Biochemist: The target is a putative pre-16S rRNA nuclease from Gammaproteobacteria.

Its sequence is: MSAPSGLYLGFDYGTRQIGVAVGQAVTGQARELLTLKAQNGVPDWQQIQRLLDEWRPTALVVGLPLNMDGTPSEMSERAERFARRLQGRYGLPVHAHDERLTTYAAKGERMQGGQRDGYRERPVDALAAALLLEGWLTQQLERAARPQSE

The starting minibinder is: WSQEEIVEGLIEITKEVIRLVEKSKNVSEEEKEHYLARLRRILRLLEKGRMSPRVQNLAAKKLERLRRKYIRAAQ

The predicted pose of the binder on its target:
Amino acid sequence: MSAPSGLYLGFDYGTRQIGVAVGQAVTGQARELLTLKAQNGVPDWQQIQRLLDEWRPTALVVGLPLNMDGTPSEMSERAERFARRLQGRYGLPVHAHDERLTTYAAKGERMQGGQRDGYRERPVDALAAALLLEGWLTQQLERAARPQSE
Amino acid sequence: WSQEEIVEGLIEITKEVIRLVEKSKNVSEEEKEHYLARLRRILRLLEKGRMSPRVQNLAAKKLERLRRKYIRAAQ
């Protein structure tokens, strides 16, 4: 696999809000960009089109909030549909990124795929997008940096 | 462990990684500024109780990667 290049948009999908981040493949760094509103999981597709026109990303990344055992959750299925809608509407590659826990966070797994909005978490949607996008970019850079096994 | 205990542990780890990044000499100034800004934002949200368990998990994953990176680069 070759190293990724260009810019990427990351999406933290939710039924009421979608966090968006932009990342640079060369540095593996992402920044919060904005939060899109959604109604029953459907965003304003024109707003997304304007983001794509402005940033011209090489590809898109969508976080998948799977259950801890790796099975789909209701929200991960919605996120996969969102990813398919992005690919179908805009013709860009879309990568689904597994959001499952690190070793530390596994001790307190209470995260529900569909329960991320609503209480006190609204200002972090774009942060979540930046974190998941950086995680994906870092993983790609690490894979590209590995020496050939022979 | 309780949610409160998890958040307290994440706060401690975040503070540790901030110190490691601040003392590192193996990273460009631009990279250091980027990670410190991110880490301080994470710390503030954790301390205010404004980070959901899902975002706590994303942050913990980042913290673990940064901690491993900067422990090896520490002098």
């Amino acid at each position: 696999m070759s190293a990724p290049s260009g810019l990427y948009l990351g999406f933290d999908y939710g039924t009421r809000q979608i966090g968006v981040a932009v990342g640079q493949a060369v540095t593996g760094q992402a920044r919060e960009l904005l939060t899109l509103k959604a109604q029953n999981g459907v965003p304003d597709w024109q707003q997304i089109q304007r983001l794509l026109d402005e940033w011209r990303p090489t590809a898109l990344v969508v976080g998948l909030p799977l259950n801890m055992d790796g099975t789909p959750s209701e929200m991960s299925e919605r996120a996969e549909r969102f990813a398919r809608r992005l690919q179908g509407r805009y013709g860009l590659p879309v990568h689904a990124h597994d959001e499952r826990l690190t070793t530390y966070a596994a001790k307190g797994e209470r995260m529900q795929g569909g329960q991320r909005d609503g209480y006190r978490e609204r200002p972090v949607d774009a942060l979540a997008a930046a974190l998941l996008l950086e995680g994906w970019l870092t993983q790609q850079l690490e894979r590209a940096a590995r020496p050939q096994s022979e | 462990w309780s949610q409160e205990e998890i958040v307290e542990g994440l706060i401690e780890i975040t503070k540790e990684v901030i110190r490691l990044v601040e003392k590192s000499k193996n990273v460009s100034e631009e990279e250091k500024e980027h990670y410190l800004a991110r880490l301080r934002r994470i710390l503030r949200l954790l301390e205010k109780g404004r980070m959901s368990p899902r975002v706590q998990n994303l942050a913990a994953k980042k913290l673990e990667r940064l901690r491993r990176k900067y422990i090896r680069a520490a002098q």

Structural biologist: The structures and binding effects we discuss are all computed predictions, with no laboratory measurements behind them.

Biochemist: The first binder edit is Asn57Lys. Asn57 hydrogen-bonds to the backbone of target Glu99. What does lysine do?

Structural biologist: It is predicted to be damaging. This design has no reliable bound pose, so I can only suggest that the site suits a short, neutral side chain. The starting design remains our template, the best so far.

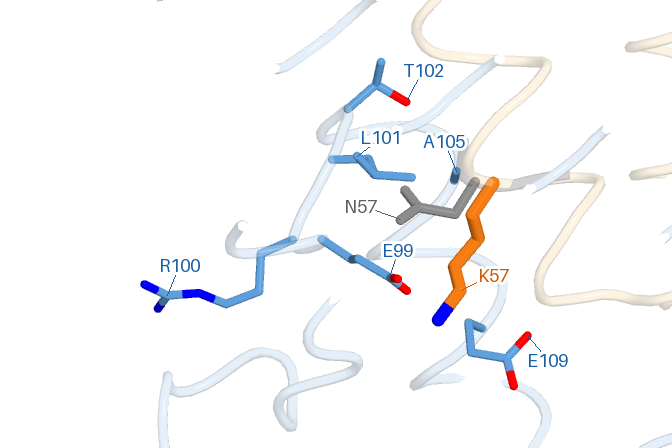
Asn57Lys near target Glu99, Arg100 and Thr102, with the old side chain gray, the new one orange and target residues blue. In every panel, a dashed line is a polar contact in that particular model; the discussion ignores those that don't recur across predictions.

Biochemist: What about Ser52Pro, in a binder loop? The serine makes no consistent target contact.

Structural biologist: That edit is predicted to be advantageous, and it joins the template. Pro52 rests against target Val124, probably adding hydrophobic contact while stiffening the loop before helix 3.

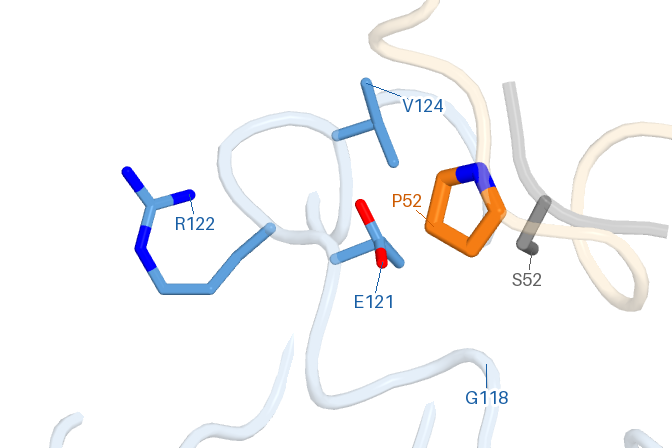
Ser52Pro beside target Glu121, Arg122 and Val124.

Biochemist: Leu45, in binder helix 2, only grazes target Val124 and Leu127. How does Leu45Phe fare?

Structural biologist: It is predicted to be tolerated, with no real change. The ring lies against target Pro123, Val124 and Leu127, and binder Arg50 gains a salt bridge to target Asp117. Why these additions bring no benefit is unclear. The template keeps leucine.

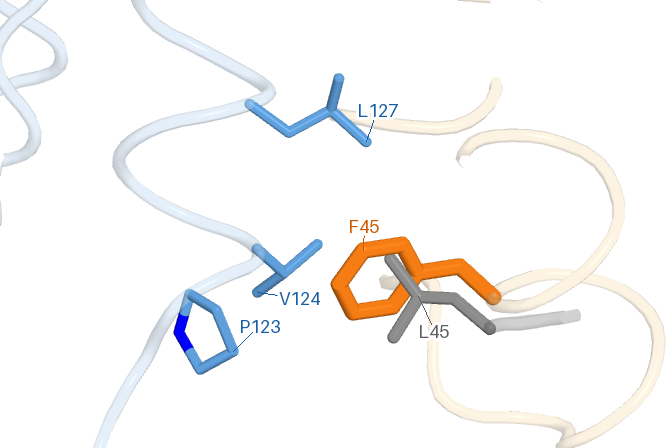
Leu45Phe with target Pro123, Val124 and Leu127.

Biochemist: In binder helix 3, Arg54 forms a salt bridge with target Asp12. What happens with Arg54Leu?

Structural biologist: The prediction is a damaging one, so arginine stays. Leucine finds no lasting contact, presumably because a nonpolar side chain cannot pair with the aspartate's carboxylate.

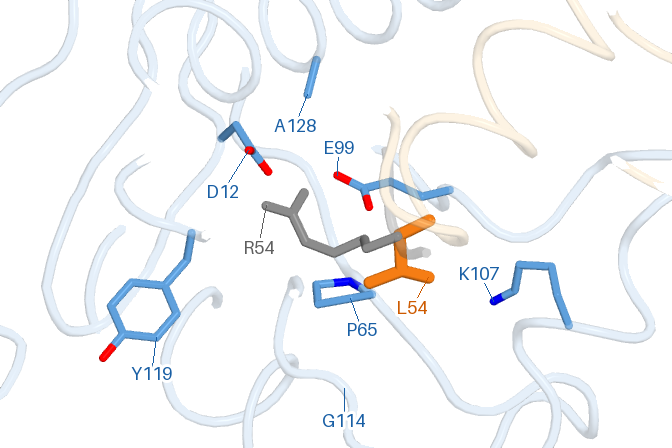
Arg54Leu near target Asp12, Pro65 and Glu99.

Biochemist: And Arg41Ser? This helix 2 arginine lies against target Glu32 and forms a salt bridge with it.

Structural biologist: Serine is predicted to be damaging there. It only brushes Glu32. Binder Arg38 picks up a bridge to that glutamate and binder Arg50 meets target Glu121, while binder Ile13 leaves target Tyr104. These shifts apparently cannot replace the reach and charge of Arg41, which we keep.

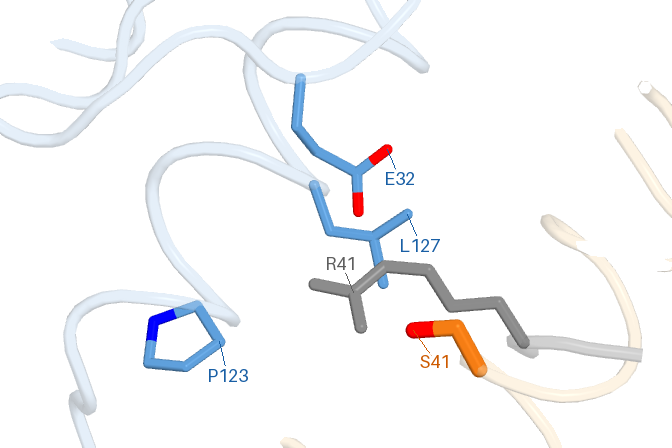
Arg41Ser with target Glu32, Pro123 and Leu127.

Biochemist: Back to binder Arg54 and its salt bridge to target Asp12. What does Arg54His give?

Structural biologist: A design about level with the template, so the edit is predicted to be tolerated but is not carried forward. Histidine hydrogen-bonds to Asp12. Set beside leucine, this suggests that a polar partner matters more than a full positive charge.

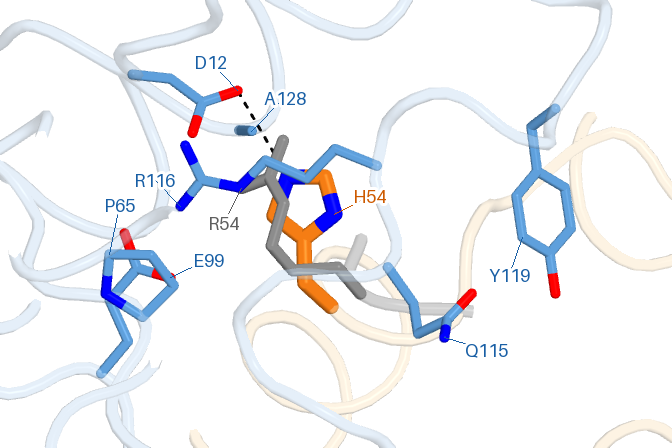
Arg54His near target Asp12, Glu99 and Arg116.

Biochemist: His34, in binder helix 2, sits against target Gln29 and hydrogen-bonds to target Glu134. How about His34Val?

Structural biologist: It is predicted to be damaging, and histidine stays. Valine hardly reaches Gln29 and cannot make the hydrogen bond. Either loss could contribute.

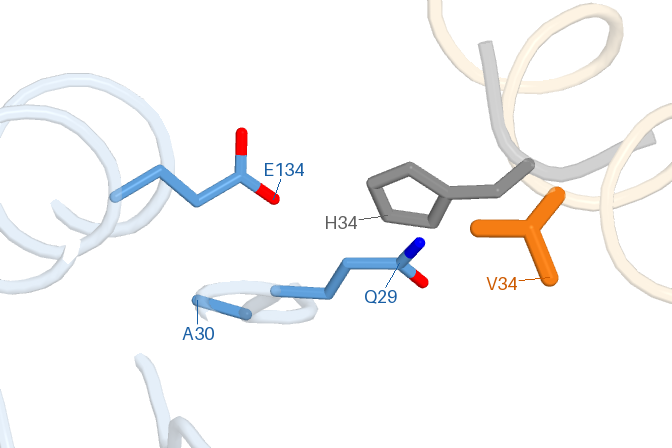
His34Val beside target Gln29, Ala30 and Glu134.

Biochemist: Pro52Thr replaces the loop proline that rests on target Val124. What follows?

Structural biologist: Threonine is predicted to be damaging. It contacts target Tyr119 instead. With both serine and threonine behind proline, the likely asset is the ring's rigidity, its fit against Val124, or both. Pro52 remains.

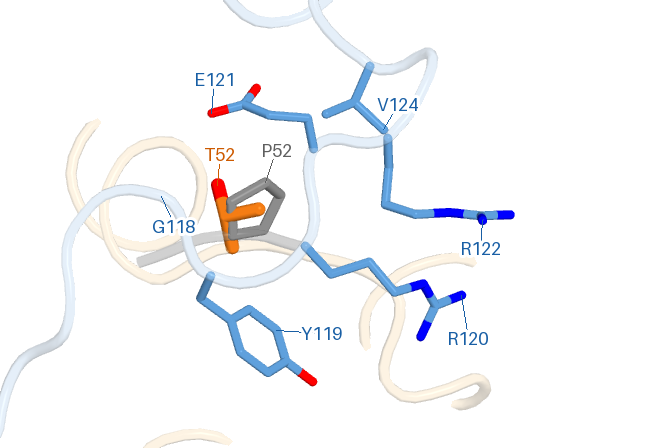
Pro52Thr with target Tyr119, Glu121 and Val124.

Biochemist: Next door in the binder, Met51 makes only glancing contact with target Leu127. What of Met51Lys?

Structural biologist: That is predicted to be severely damaging, and the template is unchanged. No convincing bound arrangement emerges. A charge may be unwelcome near Leu127, or methionine may support the loop, but so light a contact does not explain so large an effect.

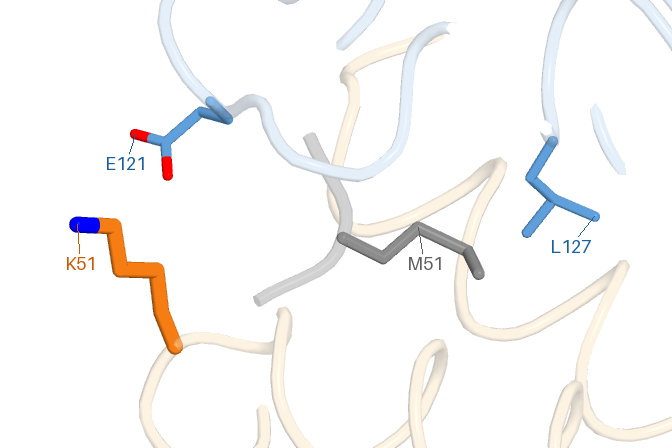
Met51Lys laid onto the template's pose, near target Glu121 and Leu127.

Biochemist: Arg38, in binder helix 2, hydrogen-bonds to the backbone of target Ala30 and forms a salt bridge with target Glu134. How does Arg38Met turn out?

Structural biologist: It is predicted to be strongly advantageous, and this design becomes the template. Met38 nestles against target Leu131 and Glu134, although binder Ile13 loses contact with target Tyr104. A flexible, nonpolar chain probably suits this helix surface better than a charged group that must shed water to bind.

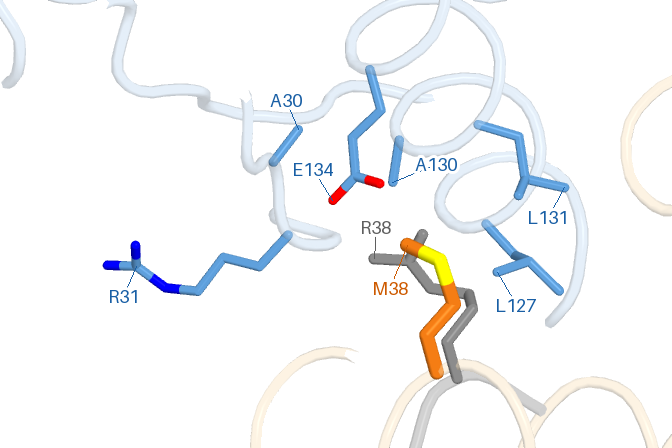
Arg38Met with target Ala30, Leu131 and Glu134.

Biochemist: In this template, binder His34 still touches target Gln29 and hydrogen-bonds to target Glu134. What does His34Leu do?

Structural biologist: Leucine is predicted to be very damaging and is dropped. It meets target Gln29 and Arg31, but the hydrogen bond is gone and the binder shifts. Binder Tyr35 reaches Gln29, binder Met38 leaves Glu134, and binder Lys61 moves from target Thr102 to Leu101. The histidine may help hold the whole pose in register.

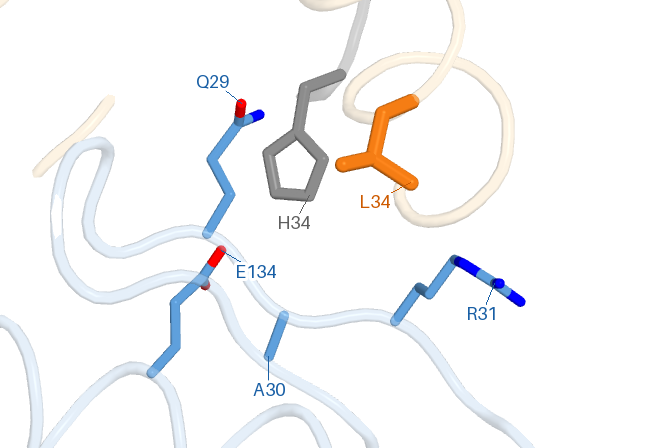
His34Leu near target Gln29, Arg31 and Glu134.

Biochemist: And His34Met, starting from those same histidine contacts?

Structural biologist: It too is predicted to be highly damaging, so His34 stays. Methionine keeps contact with target Gln29, and binder Arg50 gains a salt bridge to target Glu121, but binder Met38 comes away from target Leu131 and Glu134. Valine, leucine and methionine all lack the hydrogen bond to Glu134, making that the likeliest common cause.

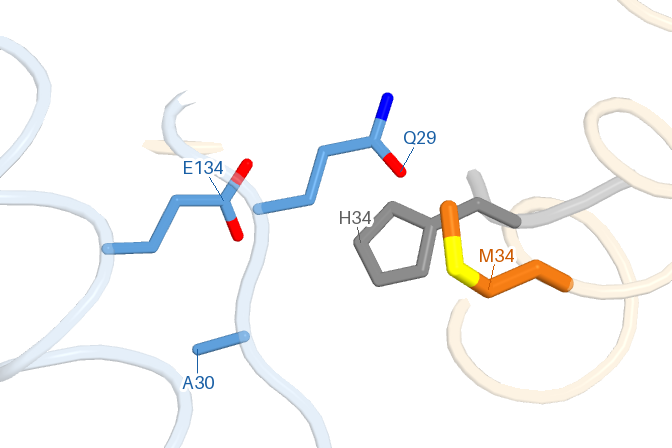
His34Met beside target Gln29, Ala30 and Glu134.

Biochemist: Binder Arg54 now forms salt bridges with target Asp12 and Glu99. How does Arg54His fare in this setting?

Structural biologist: Again it is predicted to be tolerated, making little difference. His54 hydrogen-bonds to Asp12, and binder Ile13 regains target Tyr104. A polar link to Asp12 seems sufficient, though the template retains arginine.

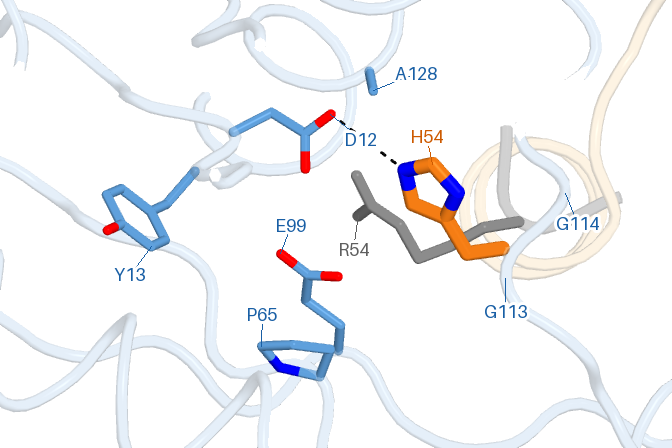
Arg54His with target Asp12, Tyr13 and Glu99.

Biochemist: Lys62, in binder helix 3, lies along target Leu131 and pairs with the charge of target Glu134. What about Lys62Asp?

Structural biologist: The edit is predicted to be severely damaging, and lysine stays. There is no dependable pose to inspect, but aspartate would plausibly repel Glu134 and be too short to cover Leu131.

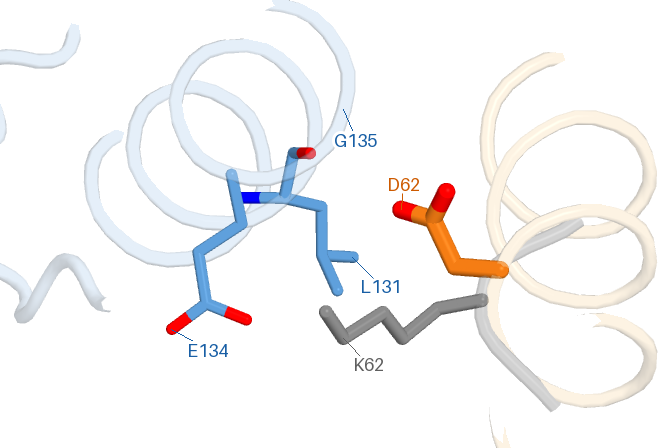
Lys62Asp laid onto the template's pose, near target Leu131 and Glu134.

Biochemist: Ile13, in binder helix 1, has no stable target contact in the current template. What comes of Ile13Met?

Structural biologist: Methionine is predicted to be advantageous and enters the template. It just brushes target Tyr104. Meanwhile, binder Asn57 gains a hydrogen bond to the backbone of target Arg100, and binder Arg54 loses its bridge to target Glu99. The light new contact hardly explains the gain, so a subtle resettling may contribute.

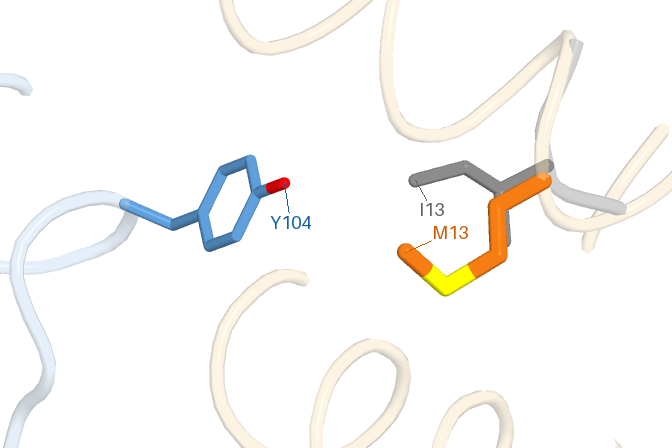
Ile13Met beside target Tyr104.

Biochemist: Leu58, in binder helix 3, sits among target Glu99, Ala128, Leu131 and Leu132. What does Leu58His do?

Structural biologist: It is predicted to be strongly damaging, so leucine is retained. Histidine keeps those neighbors and adds hydrogen bonds to target Asp12 and Glu99. However, binder Arg41 loses its hydrogen bond to the backbone of target Pro123, and binder Asn57 no longer rests against target Thr102. Burying a polar ring in this largely hydrophobic patch probably costs more than the new bonds repay.

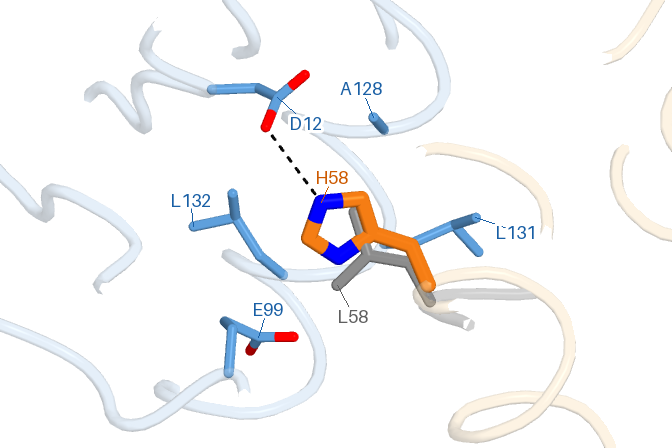
Leu58His among target Asp12, Glu99, Ala128, Leu131 and Leu132.

Biochemist: Which design is best overall?

Structural biologist: Ile13Met + Arg38Met + Ser52Pro. Together, these edits are predicted to be highly advantageous over the start, and the interface is modelled with confidence.

Its sequence is: WSQEEIVEGLIEMTKEVIRLVEKSKNVSEEEKEHYLAMLRRILRLLEKGRMPPRVQNLAAKKLERLRRKYIRAAQ

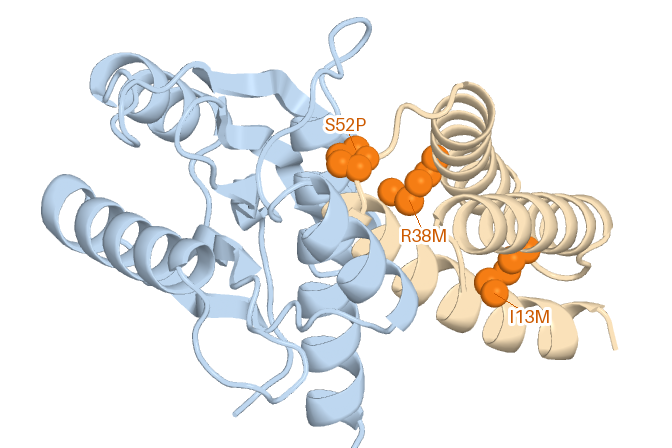
The final complex, with the target pale blue, the binder pale orange and the Ile13Met + Arg38Met + Ser52Pro side chains as orange spheres.

Biochemist: So what does this target want from a binder?

Structural biologist: The predictions favor nonpolar side chains along the target helix that carries Val124, Ala128 and Leu131, supplied here by binder Pro52, Leu58 and Met38. They also favor methionine at binder positions 13 and 51, for less obvious reasons. Binder Ile6 and Leu10 cover target Tyr104, though no edit tests them.

Around that core, they favor particular polar partners. On the binder, that means His34 and Lys62 for target Glu134, Arg41 for target Glu32, arginine or histidine at 54 for target Asp12, and Asn57 for the target loop from Glu99 to Thr102.

They argue against nonpolar replacements at binder positions 34 and 54, lysine at 51 or 57, a short side chain at 41, a small polar one at 52, an acid at 62 and histidine at 58. Extra contacts alone do not ensure better predicted binding: on the hydrophobic helix face, nonpolar packing is favored even over hydrogen bonds and a salt bridge.